# Editing a minibinder against a Bacillus ArsR family protein

The target is a bacterial regulatory protein of the ArsR family, from Bacillus. Its site is mostly helical, with a few loop residues.

Target sequence: MNDFHIYEEQADLLRYIAHPVRLQLLQELIRRGGCNVTELCHILKTPQSTTSQHLAKLKSARIVRSINQGTVKTYQVCHEQIHPIINILMNAK

Starting binder, 86 residues: MARRRRRLDKAGTLRIIIDRSEDRPEGDEEEAPLWAEILDLAAQALGRLLRGRARDNVEALSARAEPDPENPYAAVVIITIRPRKQ

Backbone model:
């Protein structure tokens, strides 16, 4: 009973990260320890509106969090399971 | 020591439906086949992370995903599980 609930939770998490732009965002956030939107747009060559929409989705799922430092908002990964999943996915070659 | 008793030697499967219908607004610009492929790779990574983590009566062996043939906004995550070591 309880054994299957955790697997359902982990599988549901995947729907938020199964997107090419979101994977790139998560990889950069992990590699750099956190980024603001301007840095992410530059690195990924994606429009700021698109980047912000993806970050908002990841934030709503509690995969990332934002930290306001004056006029700069920095995003970082905060979900314990995302870091190892991304590492396996991106380093499996 | 383990007793001899009838038990399923086949690994069981857990099928979990993932539906993106309510997350669709940005998905209309995305290719649906690419989403399903990425989901499958992410599920495989999850399966490798879960392997060897014993819980109560079962443990995960692997995971993958496949698209739902009747709903382009859904996929099935398939997790293979086995009874815990005796």
């Amino acid at each position: 009973m309880n054994d299957f609930h955790i697997y359902e939770e982990q599988a549901d998490l995947l729907r938020y990260i199964a997107h090419p732009v979101r994977l790139q965002l998560l990889q950069e956030l992990i590699r750099r320890g956190g980024c603001n939107v301007t840095e992410l747009c530059h690195i990924l060559k994606t429009p700021q509106s698109t980047t912000s929409q993806h970050l908002a989705k990841l934030k709503s799922a509690r995969i990332v969090r934002s930290i306001n430092q004056g006029t700069v908002k920095t995003y970082q990964v905060c979900h314990e399971q995302i870091h190892p999943i991304i590492n396996i996915l991106m380093n499996a070659k | 020591m383990a007793r001899r008793r009838r038990r399923l030697d086949k690994a069981g499967t857990l099928r979990i439906i993932i539906d993106r219908s309510e997350d669709r607004p940005e998905g209309d610009e995305e290719e649906a086949p690419l989403w399903a492929e990425i989901l499958d790779l992410a599920a495989q990574a999850l399966g490798r992370l879960l392997r060897g983590r014993a819980r109560d009566n079962v443990e995960a062996l692997s995971a993958r995903a496949e698209p739902d043939p009747e709903n382009p906004y859904a996929a099935v995550v398939i997790i293979t599980i086995r009874p815990r070591k005796q």

At the start, the binder's strands cover target Phe4, Tyr7, Ala11 and Arg15, while its second helix lies against target Leu14, Ala18, Pro20 and Ile88. All structures and binding changes here come from computational prediction, not measurement. Each design is made from the template, the best design so far, and compared with it.

## V58Y

Does V58Y hurt binding?

Prediction: No, it helps. On the binder's third strand, Val58 only grazes target Asp3 and Tyr7, whereas Tyr58 packs against Asp3 and Phe4. The ring's longer reach probably outweighs the packing lost between binder Ala60 and target Tyr7. This design becomes the template.

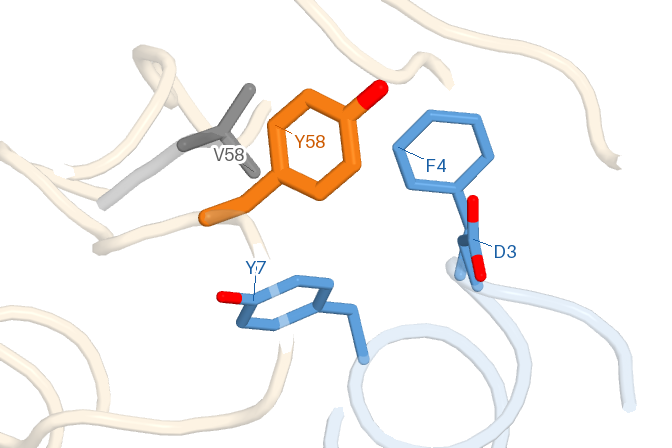
V58Y beside target Asp3, Phe4 and Tyr7, with the old side chain gray, the new one orange and target residues blue. Dashes in these pictures mark polar contacts in a single prediction; the discussion ignores those that don't recur across predictions.

## R6M and D19I

Do R6M and D19I improve binding, or are they a liability?

Prediction: They are a severe liability. Binder Arg6 has no stable target contact and Asp19 only brushes target Arg15, yet the edited binder cannot be placed reliably. Those sparse contacts do not explain the loss, and the template stays.

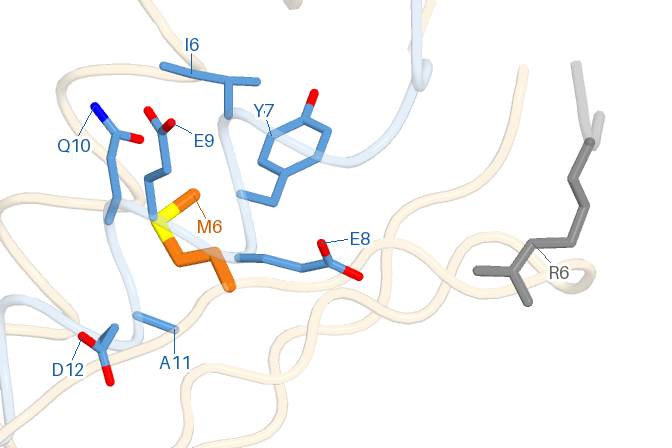
R6M overlaid on the template's pose, near target Glu8, Glu9 and Asp12.

## I18F and Y58V

Would the design with I18F and Y58V outcompete the template for the target?

Prediction: No, it would plausibly lose. On the first strand, binder Ile18 touches target Ala11 and Arg15, but Phe18 keeps only Arg15. Binder Ile16 and Val77 also lose target Ala11, while the restored Val58 trades target Asp3 for Tyr7. The phenyl ring may fit poorly, but undoing V58Y could also explain the decline.

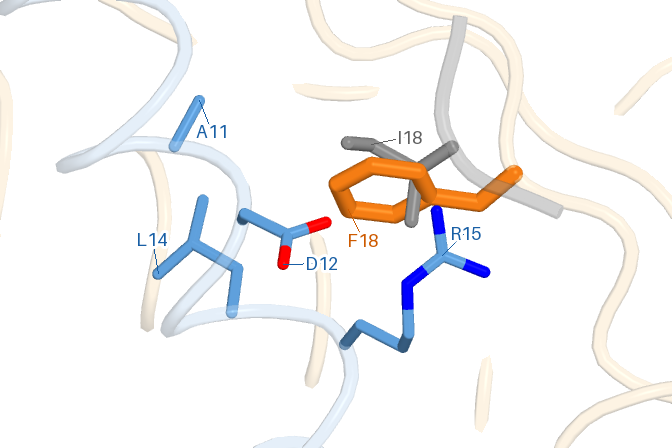
I18F beside target Ala11 and Arg15.

## R20E and D23W

Do R20E and D23W sacrifice binding strength?

Prediction: Yes, a great deal, and no dependable pose emerges. In the template's loop, Arg20 rests on target Arg15, and Asp23 lies near target Arg15, Arg22 and Lys57. A bulky tryptophan may suit this basic patch less than aspartate does, though either edit could be responsible.

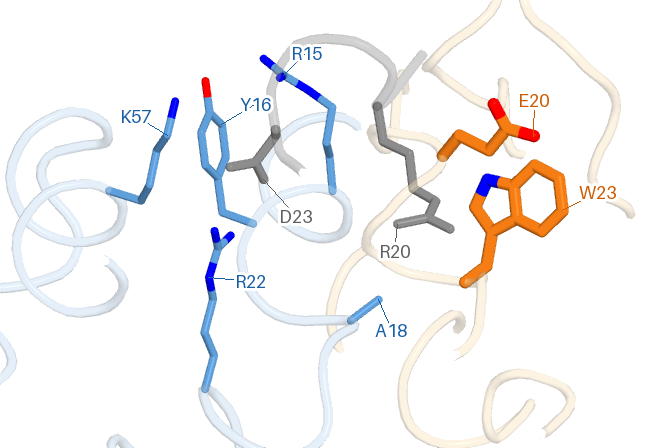
D23W and R20E overlaid on the template's pose, near target Arg15, Arg22 and Lys57.

## I18L

Which word fits binding with I18L: stronger or weaker?

Prediction: Neither; it is about equal. Binder Leu18 covers target Ala11 and Arg15 as the similarly sized isoleucine does. Elsewhere, binder Asn57 gains a hydrogen bond to target Asp3, and binder Arg20 leaves target Arg15. The template is unchanged.

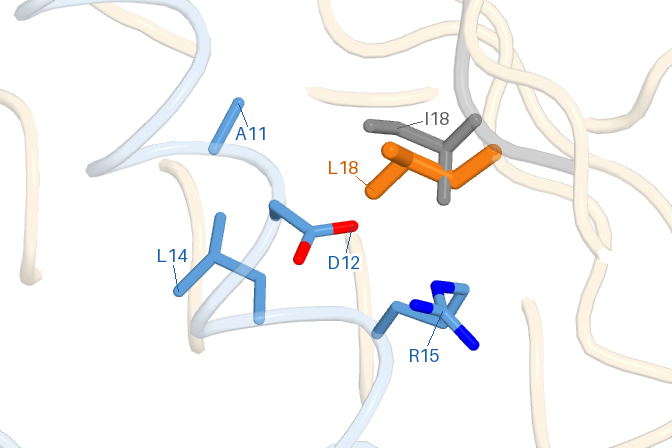
I18L beside target Ala11 and Arg15.

## I18L and I79F

Are I18L and I79F together expected to strengthen or weaken binding?

Prediction: They strengthen it. Binder position 18 keeps its partners, while position 79, on the fourth strand, extends from target Tyr7 to Gln10 and Ala11 as well. Since I18L alone is neutral, the gain likely comes from the broader ring of Phe79, at least alongside Leu18. Both edits enter the template.

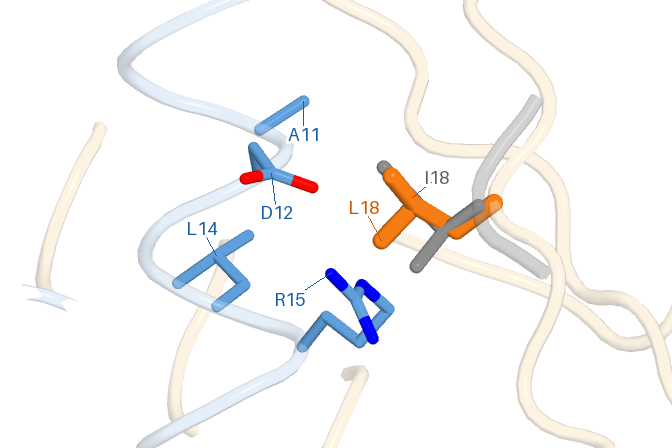
I18L with target Ala11, Asp12, Leu14 and Arg15.

## I17T and W35R

Do I17T and W35R hurt binding?

Prediction: Yes, they do. Binder position 17 makes no lasting target contact before or after. On the second helix, Arg35 reaches target Pro20, whereas Trp35 has no steady partner. Salt bridges appear elsewhere, but binder Leu49 loses target Ile85. These mixed changes leave the cause unclear.

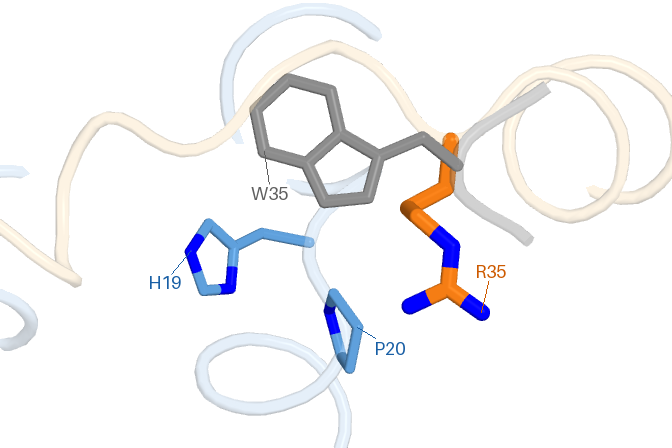
W35R beside target His19 and Pro20.

## I38S and A45Y

Do I38S and A45Y improve binding, or are they a liability?

Prediction: They are a major liability, leaving the binder's placement uncertain. On the template's second helix, Ile38 covers target Ala18 and Pro20, and Ala45 sits against target Ile88 and Leu89. Serine may give up hydrophobic packing, and tyrosine may crowd a space suited to a methyl group.

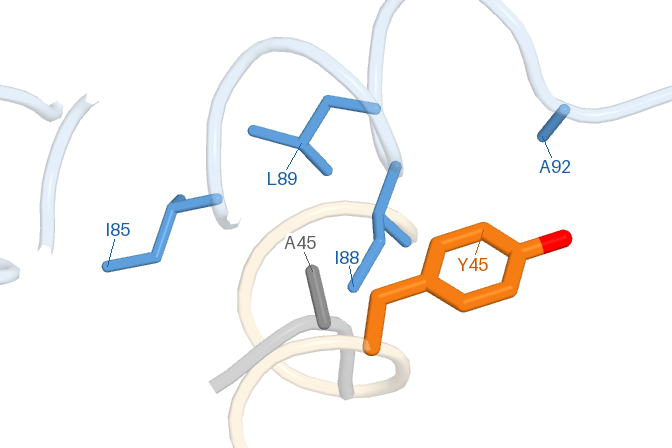
A45Y overlaid on the template's pose, near target Ile88 and Leu89.

## R20L, W35R and R55M

Would the design with R20L, W35R and R55M outcompete the template?

Prediction: Yes, plausibly it would. Binder position 20 exchanges a hydrogen bond to the backbone of target Ala18 for packing against target Arg15. Unlike the disengaged tryptophan, binder Arg35 hydrogen-bonds to the backbone of target Arg15 and Ala18 and touches His19, despite the like charge of target Arg22 nearby. On the second strand, Met55 keeps arginine's contact with target Ile6 and adds Tyr7.

All three edits are carried forward, with no way to apportion credit. W35R also appears in the weaker design with I17T, so its value may depend on the accompanying edits.

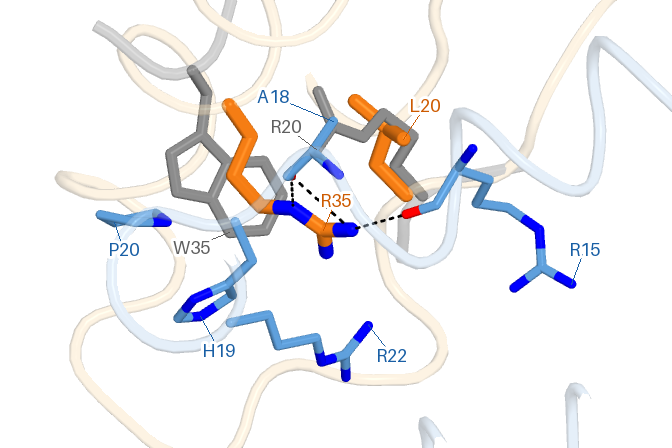
W35R and R20L beside target Arg15, Ala18, His19 and Arg22.

## D23N and R35Q

Do D23N and R35Q sacrifice binding strength?

Prediction: Yes, much of it. Binder Asn23 forms hydrogen bonds to target Arg15, Ala18 and Arg22, but lacks aspartate's salt bridge to Arg22. Binder Gln35 loses arginine's bonds to the target backbone and only skims Ala18 and Pro20. The pose shifts, and packing is lost at target Ala11, Leu14 and Arg15. The new hydrogen bonds apparently cannot compensate.

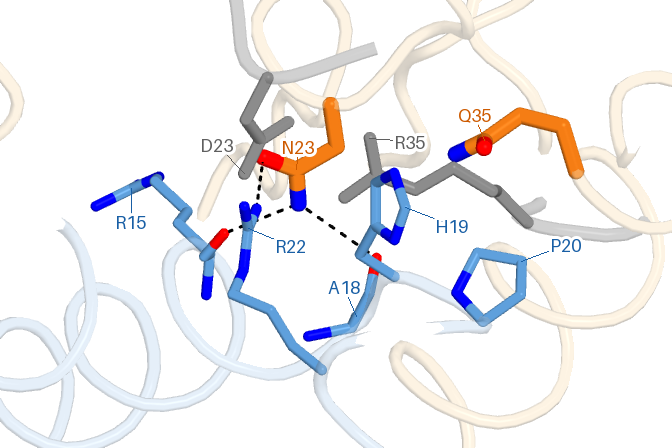
D23N and R35Q near target Arg15, Ala18 and Arg22, with the old binder overlaid on the new pose.

## E22P and R35W

With E22P and R35W, is binding stronger or weaker?

Prediction: Weaker. Proline removes the salt bridge from binder loop residue Glu22 to target Arg15. Binder Trp35 lies against target His19 and Pro20 without arginine's hydrogen bonds. Either polar loss could matter, even though binder Asp23 gains a salt bridge to target Lys57.

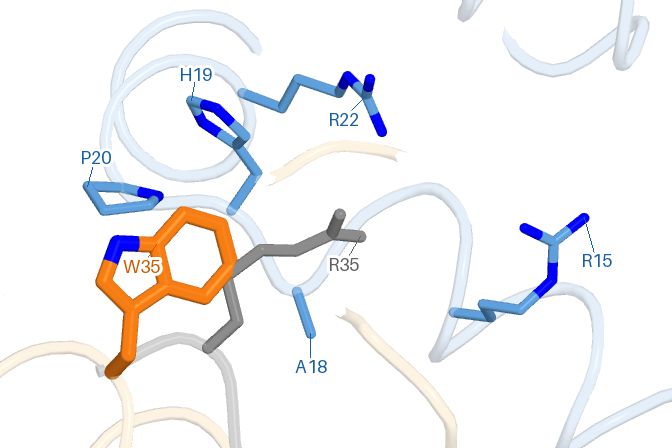
R35W beside target Ala18, His19 and Pro20.

## D19P and A60G

Are D19P and A60G expected to strengthen or weaken binding?

Prediction: They weaken it greatly, with no trustworthy pose. In the template, Asp19 grazes target Arg15 and Ala60 contacts target Tyr7. Both sit in binder strands, which proline and glycine tend to destabilize, so the fold itself may suffer.

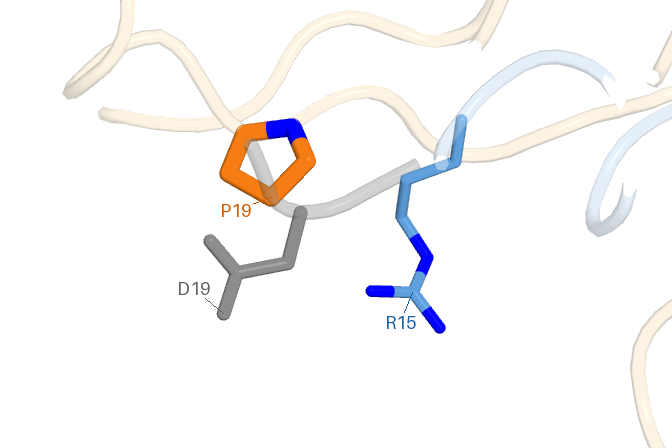
D19P overlaid on the template's pose, near target Arg15.

## E26A, E31P and L39E

Do E26A, E31P and L39E hurt binding?

Prediction: Yes, badly, and the binder finds no convincing position. Binder Glu26, in a loop, has no regular target partner. On the second helix, Glu31 brushes target Pro20 and Leu39 covers target Leu14 and Ala18. A charge on that nonpolar patch is probably costly, and proline may also disturb the helix.

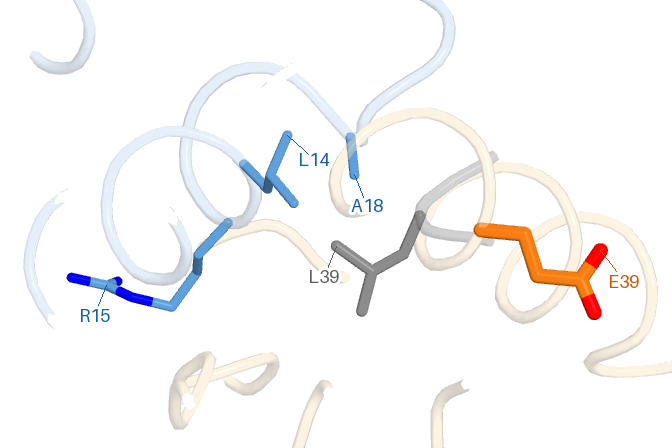
L39E overlaid on the template's pose, near target Leu14 and Ala18.

## R35A, F79M and I81L

Do R35A, F79M and I81L improve binding, or are they a liability?

Prediction: They are a liability. Binder Ala35 cannot make arginine's hydrogen bonds and scarcely reaches target Ala18. On the fourth strand, Met79 and Leu81 retain target Tyr7, but binder Leu14 and Ile16 lose it. Both the missing bonds and looser strand packing may contribute.

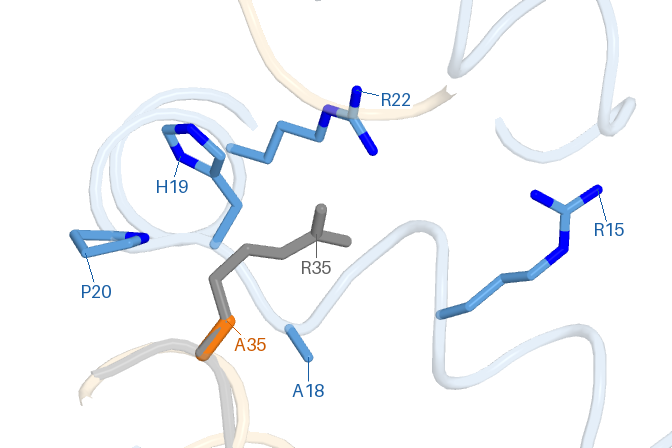
R35A beside target Arg15, Ala18 and His19.

## E26Q and L39M

Would the design with E26Q and L39M outcompete the template?

Prediction: Yes, it plausibly would. Binder position 26 still has no steady target contact, and Met39 covers target Leu14 and Ala18 as leucine does. Target Lys57 gains a backbone hydrogen bond with binder Glu22 and a salt bridge with binder Asp23. Flexible methionine may fit better, or the loop may settle differently; the contacts do not decide. Both edits are kept.

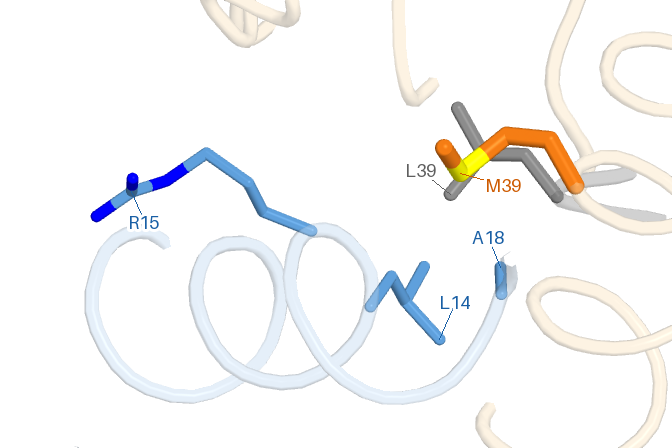
L39M beside target Leu14 and Ala18.

## I16N, R48P and E59G

Do I16N, R48P and E59G sacrifice binding strength?

Prediction: Yes, heavily, leaving no reliable model of the complex. In the template, Ile16 packs against target Tyr7, Glu8 and Ala11, Arg48 rests on target Ile88, and Glu59 skims target Tyr7. Asparagine may spoil the hydrophobic contact, while proline in the second helix and glycine in the third strand may unsettle the fold.

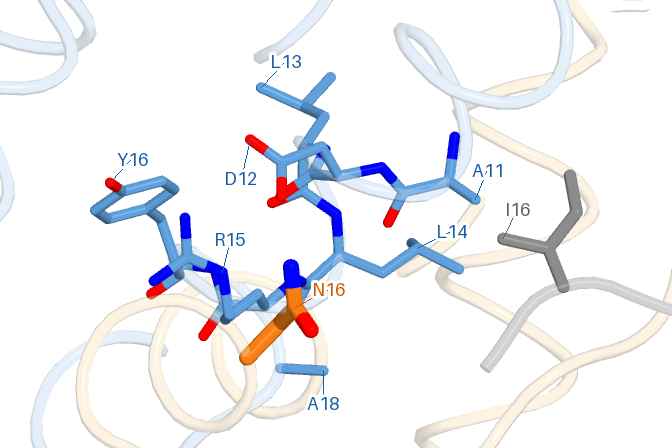
I16N overlaid on the template's pose, near target Ala11, Leu14 and Arg15.

## What this target wants

The best design carries I18L, R20L, E26Q, W35R, L39M, R55M, V58Y and I79F. It is predicted to bind far better than the start, with a confidently modelled interface.

Final sequence: MARRRRRLDKAGTLRIILDLSEDRPQGDEEEAPLRAEIMDLAAQALGRLLRGRAMDNYEALSARAEPDPENPYAAVVIFTIRPRKQ

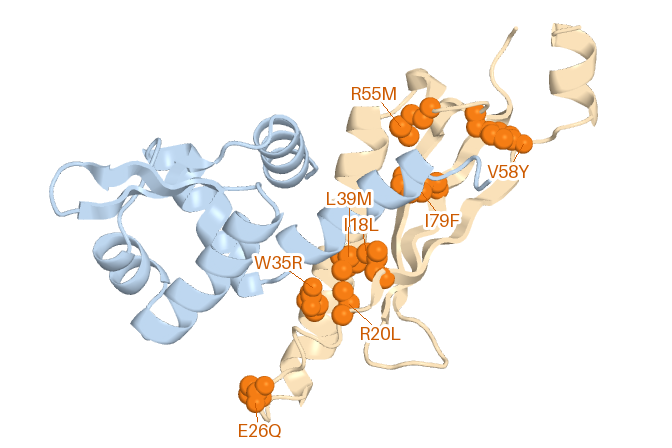
The final complex, with the target pale blue, the binder pale orange and side chains that differ from the start as orange spheres.

The predictions favor a broad hydrophobic face over target Phe4, Ile6, Tyr7 and Ala11. The binder supplies aromatic rings at 58 and 79, the best-supported individual gains, and nonpolar chains at 14, 16, 18, 55, 77 and 81. On its second helix, the favored pattern is nonpolar residues at 38 and 39 against target Leu14, Ala18 and Pro20, with a small residue at 45 facing target Ile88 and Leu89.

Around the target's basic patch, the predictions favor binder Leu20, acidic residues at 22 and 23, and Arg35 where it can bond to the target backbone. They disfavor polar replacements at binder 16, 38 and 39, bulk at 45, and proline or glycine within strands and helices. These helix, loop and avoidance patterns come from combined edits, so each remains an inference.